Researcher: The target is an N-acetyltransferase from Actinomycetes, with this sequence: MSDQTTDTPRGETRIVEDVHARRYELWVGDDRVGFSAYRRESGRVTFTHTVVDPAFEGHGYGSAIARAVVADARERGETIVPRCPFIRSWLEKHPDAASDVDWTDPS

The starting minibinder is: SLTEAEIKAIAKREILKYKREVRRLIREIKALKKKYKLDKFALKQFEQLLSFVNDAQEEVDNMTVDEVEATMGNIGDDLAMILQ

Structure prediction before any mutation:
Amino acid sequence: MSDQTTDTPRGETRIVEDVHARRYELWVGDDRVGFSAYRRESGRVTFTHTVVDPAFEGHGYGSAIARAVVADARERGETIVPRCPFIRSWLEKHPDAASDVDWTDPS
Amino acid sequence: SLTEAEIKAIAKREILKYKREVRRLIREIKALKKKYKLDKFALKQFEQLLSFVNDAQEEVDNMTVDEVEATMGNIGDDLAMILQ
């Protein structure tokens, strides 16, 4: 569990989950630079969409989101269903990042 | 208050409106990109949003009401983020 609201140095990235909006948000200081939306059921998380604010392009923030949400799903013991094309492509390039991926649910 | 069926019917109409708008924006950006070699990042973001909208269109009947509301909010927030 991360402390996402206080004492974060400027420029430091952090991931904040908004359960009501069903998304993980990437924050850099006071700026929300992107998010990854999901649907969750027991033991499974489906990543449905990922967006990076165009004002923050070129900093690897999309990959940072993907790394963090995949790591969180692994920590939770969840099967990842990558319907989001960005997360799917990222997982194809990082085969060691996740232990349980359901590749059979195409978008 | 709206029923679940009414909420889903409204969402389907709004999803169709988003689909048309995003397709239009993609066409405009492609025309400008061809002419002026504009940034591929914006085009990619809109194409990913269109994929999300199509997925939502296919899945609305299988979602809970809370999932529908979250999905519609996320589509709107994505579009707003890309357009700023």

All structures and binding outcomes here are computed predictions, not laboratory measurements.

Is it true, as my colleague thinks, that the binder's D55Y variant binds more poorly than the starting design?

Modeller: No, it is predicted to bind more strongly, and it becomes the running best. On the binder's second helix, D55 forms a salt bridge with target R83. Tyrosine gives that up but hydrogen-bonds to target R39 and lies against R39, T48 and R83. The ring's broad contact probably outweighs the lost charge pair.

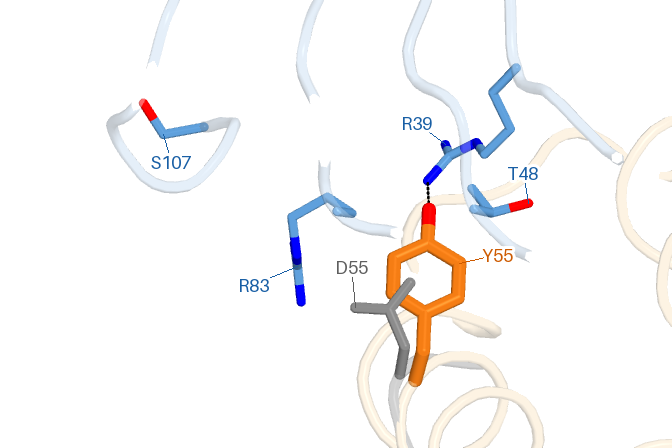
D55Y beside target R39, T48 and R83, with the old side chain gray, the new one orange and target residues blue. These views use one predicted model apiece and draw its polar contacts as dashes; the text follows the consensus of the predictions, so the two can differ.

Researcher: Is the Q45S+F52Q variant a stronger binder than the running best?

Modeller: No, it is predicted to be far weaker. In the second helix, Q45 hydrogen-bonds to the backbone of target V52, and F52 rests on target T48 and H49. The variant cannot be placed reliably, so its contacts are unknown. Serine's shorter reach or the missing ring could be responsible.

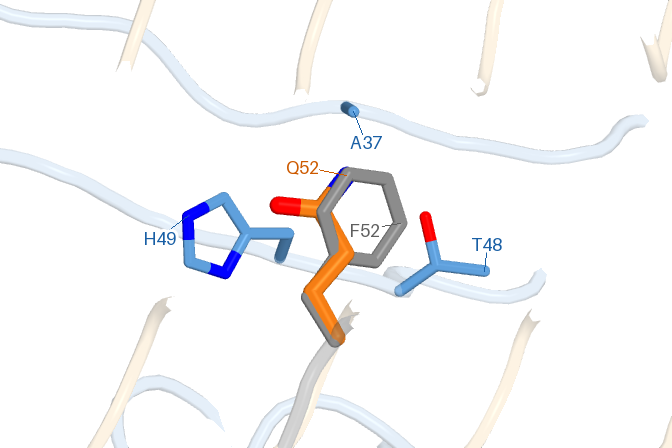
F52Q laid onto the earlier design's pose, near target A37, T48 and H49.

Researcher: Which better describes F41Y+E67N: stronger than the running best, or weaker?

Modeller: Much weaker in the prediction. Binder F41 sits against target V52, P54 and E57, while E67, on the third helix, touches target R22 and forms a salt bridge with R39. No dependable arrangement emerges for the variant, and the effects of the added hydroxyl and the lost charge cannot be separated.

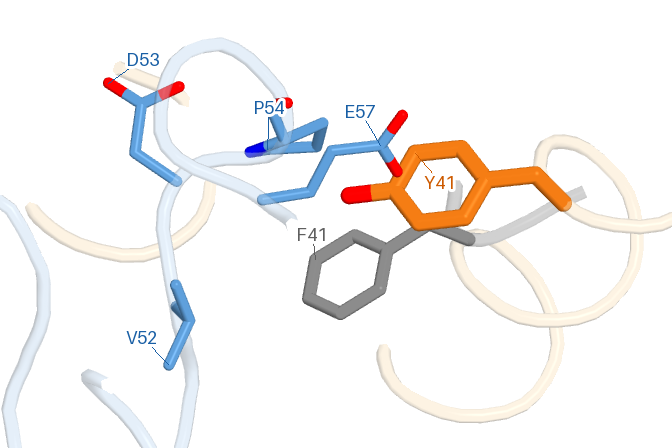
F41Y laid onto the earlier design's pose, near target V52, P54 and E57.

Researcher: Where does N62G+D78N land relative to the running best?

Modeller: Far below it in predicted binding. Glycine loses the hydrogen bond from binder N62's backbone to target R39, and may destabilize the second helix. N78 keeps aspartate's hydrogen bond to target H49 and its contact with V51. Elsewhere, binder D77 loses a salt bridge to target R32. Either replacement could be at fault.

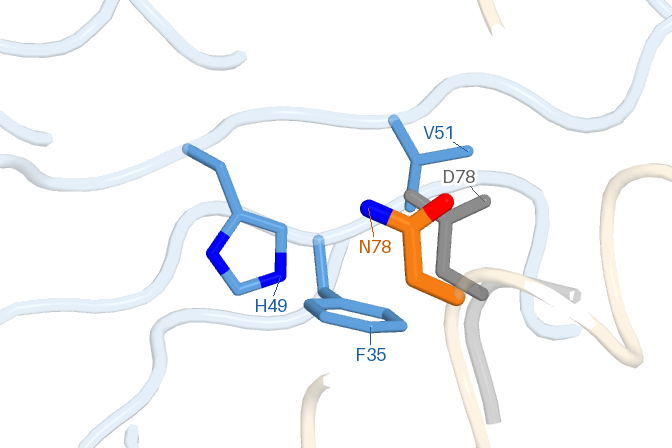
D78N with target F35, H49 and V51.

Researcher: Say what E59W does to the interaction with the target.

Modeller: It is predicted to loosen it greatly. Binder E59 forms a salt bridge with target R39, whereas the tryptophan variant has no trustworthy placement. A bulky neutral ring probably suits this spot beside an arginine less than a carboxylate does.

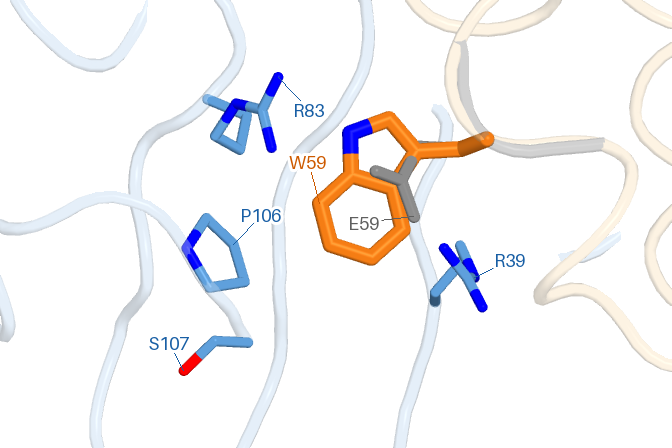
E59W laid onto the earlier design's pose, near target R39 and R83.

Researcher: Is my colleague right that Q45N+D77G+D78L binds more poorly than the running best?

Modeller: Yes, far more poorly, as modelled. The shorter N45 loses the hydrogen bond to target V52's backbone. G77 gives up salt bridges to target R23 and R32, along with contact with F35. L78 still touches target H49 and V51 but cannot hydrogen-bond to the histidine. Any of these polar losses could contribute.

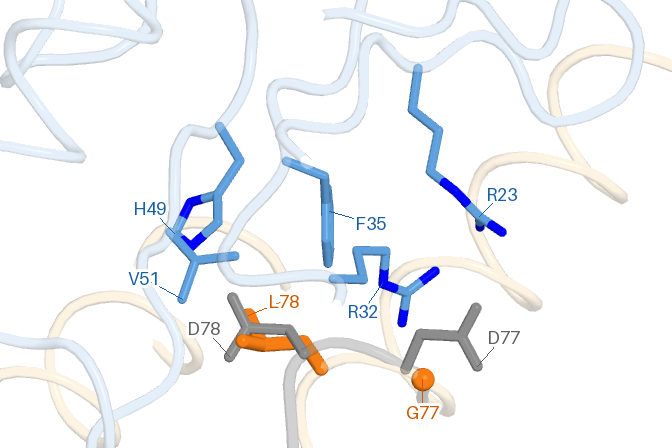
D78L and D77G with target R23, R32, F35, H49 and V51.

Researcher: Is the binder's R23K+A42K+D78S variant stronger than the running best?

Modeller: Yes, it is predicted to be far stronger, and it becomes the running best. Binder position 23, on the first helix, makes no lasting target contact either way. K42 reaches target P54, which alanine only grazes. S78 keeps the hydrogen bond to target H49 and the contact with V51, while binder L49 and S51 now meet target H49 and P85, respectively. The small serine may let the helices settle closer, but no replacement is isolated here.

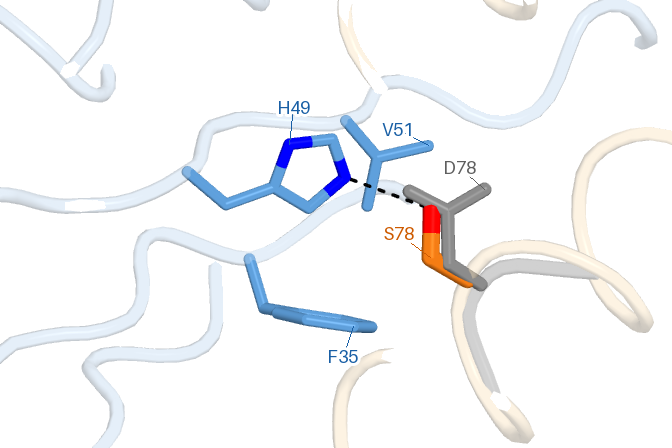
D78S with target F35, H49 and V51.

Researcher: Is K42H+Q48S+E59S better described as stronger or weaker than the running best?

Modeller: Weaker, by prediction. H42 still meets target P54, but S48 loses glutamine's hydrogen bond to target T50's backbone, and S59 loses the salt bridge with target R39. Both serines seem too short for their partners.

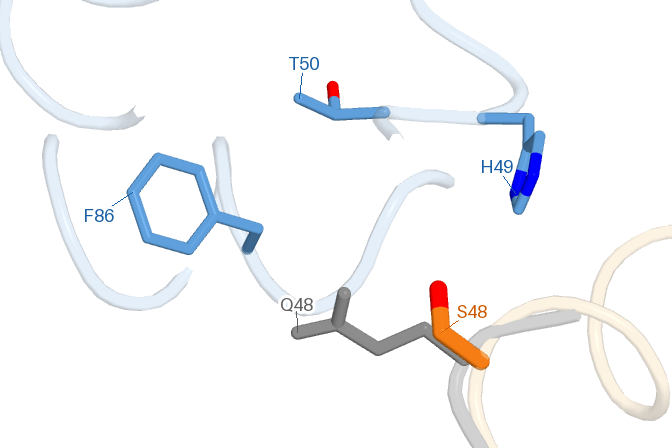
Q48S with target H49, T50 and F86.

Researcher: Where does M81E land relative to the running best?

Modeller: Far below it in computed binding. On the third helix, M81 spreads across target R32, V33, G34, V51 and D53. Glutamate gains a salt bridge with R32, but covers less of that surface and brings a negative charge close to D53. Repulsion and poorer packing probably outweigh the gain.

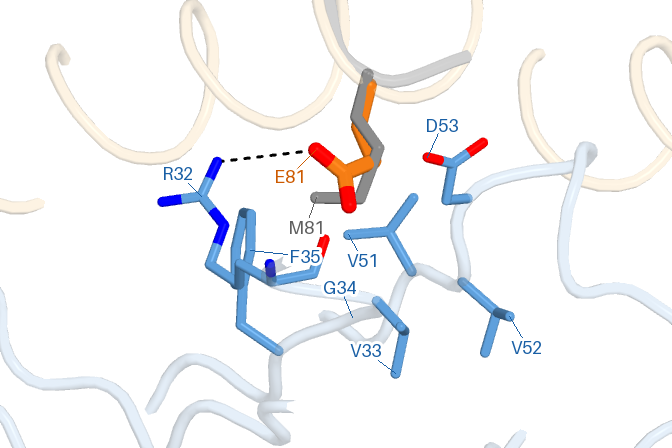
M81E with target R32, V33, G34, V51 and D53.

Researcher: What does S78I do to the interaction?

Modeller: It loosens the modelled interaction. Isoleucine touches target F35, H49 and V51 but loses serine's hydrogen bond to H49. Binder L49 and S51 also lose their contacts with target H49 and P85. This suggests that a small polar side chain fits here better than hydrophobic bulk.

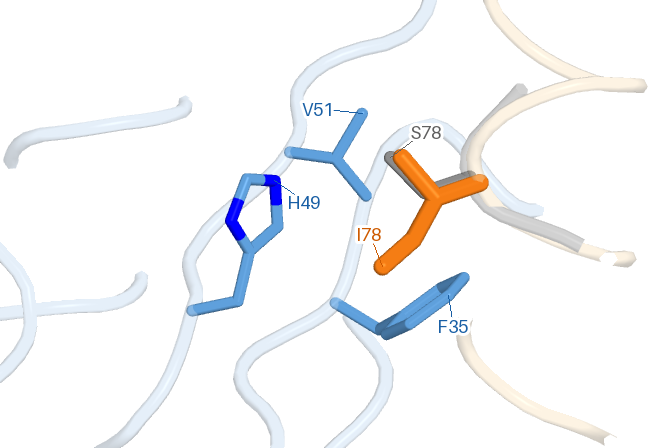
S78I with target F35, H49 and V51.

Researcher: Does L49N bind more poorly than the running best, as my colleague thinks?

Modeller: Yes, the predicted drop is large. Binder L49 leans on target H49, which asparagine hardly reaches. Leucine's nonpolar surface against the histidine ring appears to matter considerably.

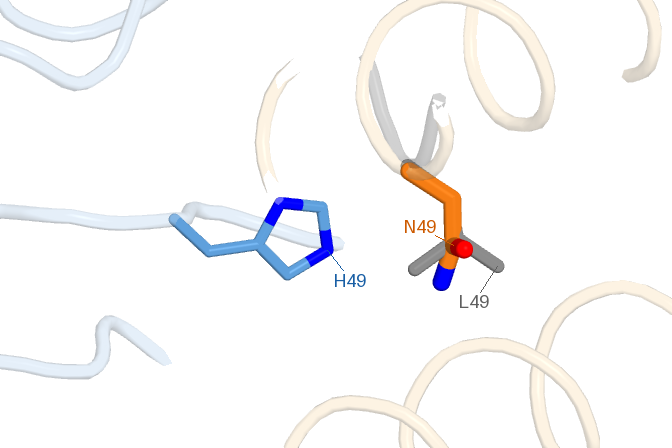
Binder L49N with target H49.

Researcher: Is Y36T+Q84N a stronger binder than the running best?

Modeller: Yes, it is predicted to be stronger, and it carries forward as the running best. Both positions lie in binder loops. Q84 only brushes target D53, and Y36, T36 and N84 make no persistent target contact, so the contacts do not explain the gain.

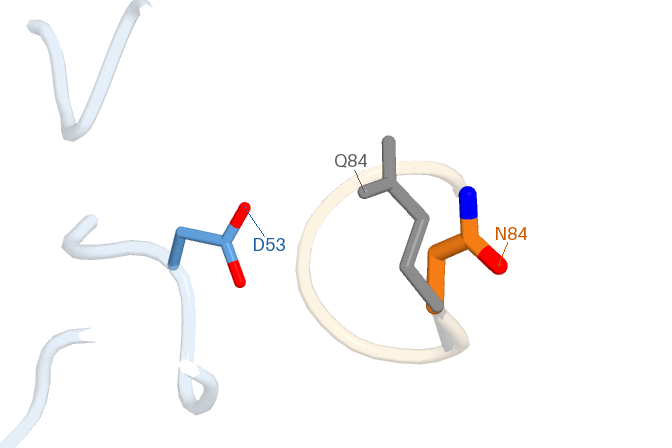
Q84N with target D53.

Researcher: Which describes Q45R+F52L: stronger than the running best, or weaker?

Modeller: Weaker, as predicted. R45 touches target V52 and forms a salt bridge with E57, but loses the hydrogen bond to V52's backbone. L52 keeps phenylalanine's contacts with target T48 and H49. Binder F41 comes away from target V52 and P54, and binder Q48 loses its bond to target T50, so arginine may be disturbing its neighbours, though the smaller leucine could also contribute.

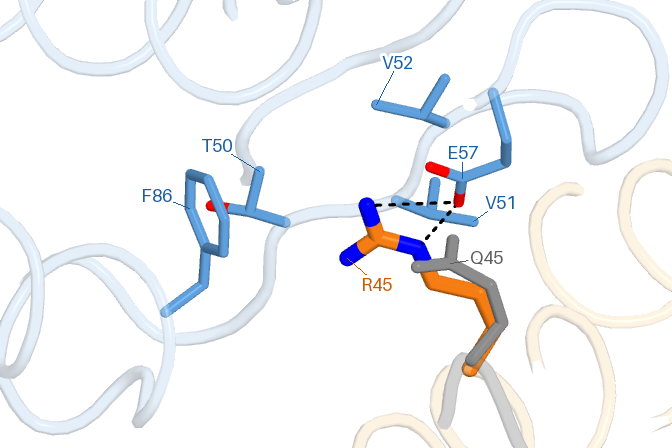
Q45R with target T50, V52 and E57.

Researcher: Where does K37N+Q48L+Y55E land?

Modeller: On par in predicted binding, so the running best stays. N37 loses only a glancing contact with target E57. L48 exchanges the hydrogen bond to target T50 for nonpolar contact with P85 and F86. E55 replaces tyrosine's ring contacts with salt bridges to target R39 and R83, while binder E59 switches from R39 to R83 and binder E58 loses R83. These trades may cancel.

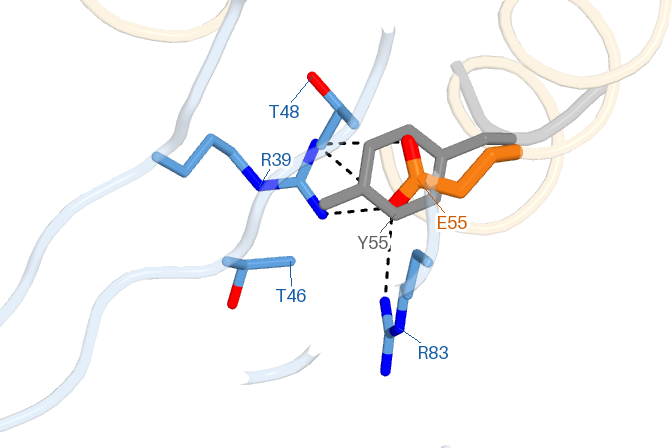
Y55E with target R39, T48 and R83.

Researcher: Say what D66A+D77F does to the interaction.

Modeller: Nothing notable; the predicted interaction holds and the running best is unchanged. Binder position 66 only skims target R22 either way. F77 loses the salt bridge with target R23 but lies against R23, R32 and F35, so aromatic packing may compensate. Binder Q48 also shifts from target T50 to P85 and F86.

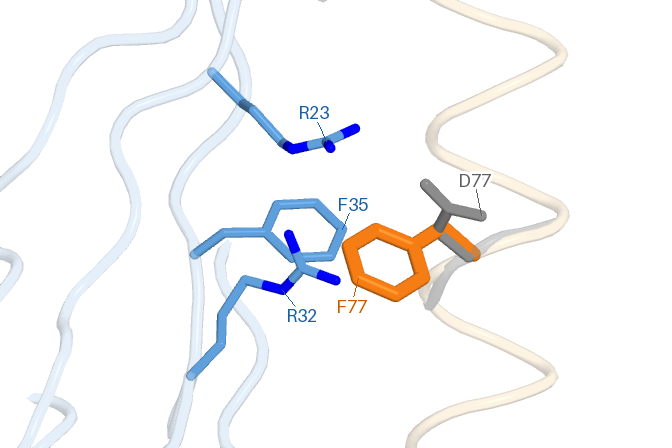
D77F with target R23, R32 and F35.

Researcher: Is my colleague right to think M63A binds more poorly than the running best?

Modeller: No, predicted binding is comparable, and the replacement is not kept. M63, in a binder loop, touches target R39, and alanine does not. Binder Y55 and N62 also lose their hydrogen bonds to R39, which suggests that these particular contacts are dispensable.

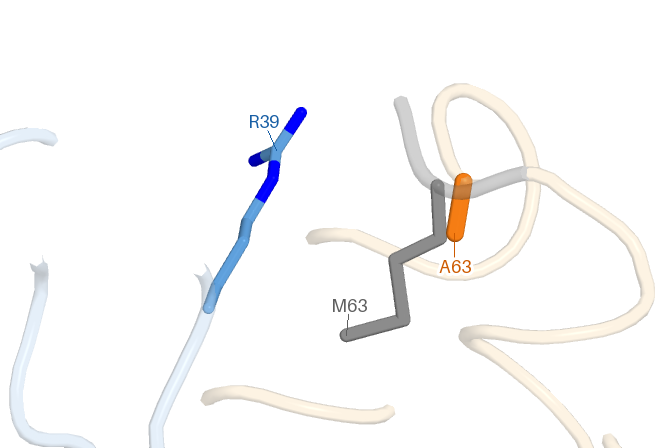
M63A with target R39.

Researcher: Is Q45L+I82W stronger than the running best?

Modeller: No, it is computed to be far weaker. Leucine's side chain cannot make Q45's hydrogen bond to target V52. I82 rests on target V51, whereas W82 meets P54 instead, and binder L38 and K42 lose their hold on that proline. Tryptophan may crowd them out, but the missing hydrogen bond could matter as much.

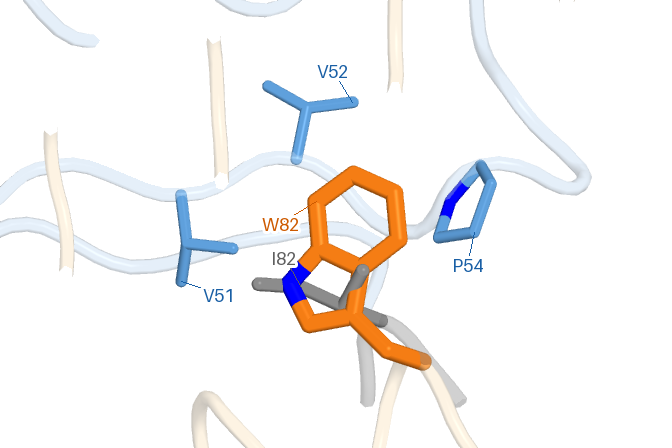
I82W with target V51, V52 and P54.

Researcher: Is Q48H a stronger binder than the running best, or a weaker one?

Modeller: Neither; it is predicted to bind equivalently, so Q48 stays. Histidine swaps the hydrogen bond to target T50's backbone for contact with P85 and F86, much as leucine does. Either interaction seems to serve.

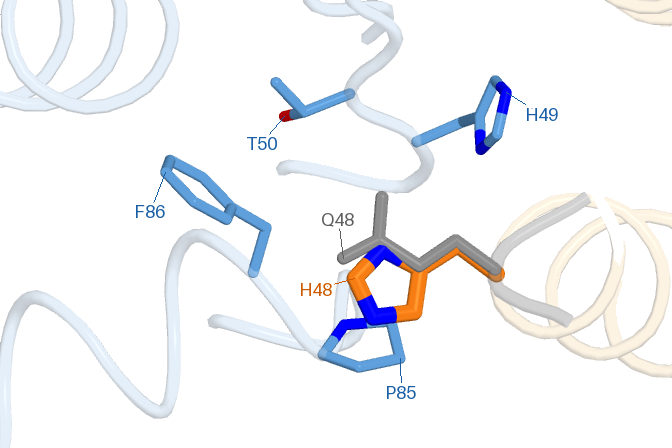
Q48H with target T50, P85 and F86.

Researcher: Which design is best overall?

Modeller: The one carrying R23K+Y36T+A42K+D55Y+D78S+Q84N. It is predicted to bind far better than the start, with a confidently modelled interface. Its sequence is: SLTEAEIKAIAKREILKYKREVKRLIREIKALKKKTKLDKFKLKQFEQLLSFVNYAQEEVDNMTVDEVEATMGNIGDSLAMILN

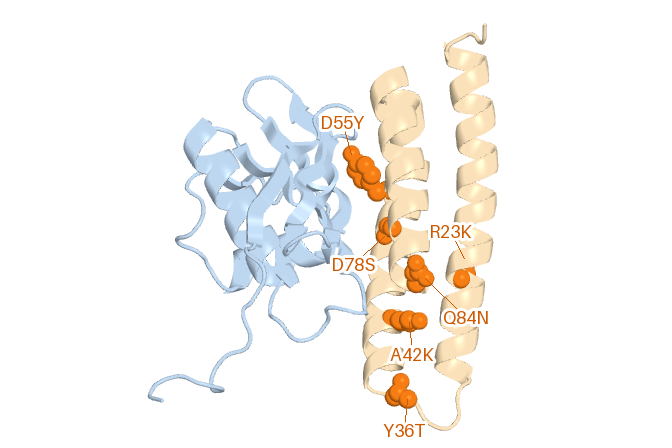
The final complex, with the target pale blue, the binder pale orange and side chains that differ from the start as orange spheres.

Researcher: What does this target want from a binder?

Modeller: The predictions favor two helices covering the target's strands around H49, V51 and V52. Nonpolar side chains carry much of the contact. The clearest cases are binder L49 on target H49 and binder M81 across target R32 to G34 and V51. Binder F41, F52 and I82 also look worth keeping, though they change only in combinations.

Among the binder's polar positions, the predictions favor glutamine at 45 for target V52's backbone, a small hydrogen-bonding serine at 78 for target H49, and glutamate at 59, and perhaps 67, for target R39. Tyrosine outranks aspartate at 55, beside target R39 and R83. Binder positions 48, 63, 66 and 77 appear more tolerant, with 48 and 77 accepting packing in place of a polar bond.

They disfavor a negative charge at 81 beside target D53, a short polar residue at 49, tryptophan at 59 and hydrophobic bulk at 78. Every variant that replaces Q45 also falls in predicted binding, although each carries other replacements too.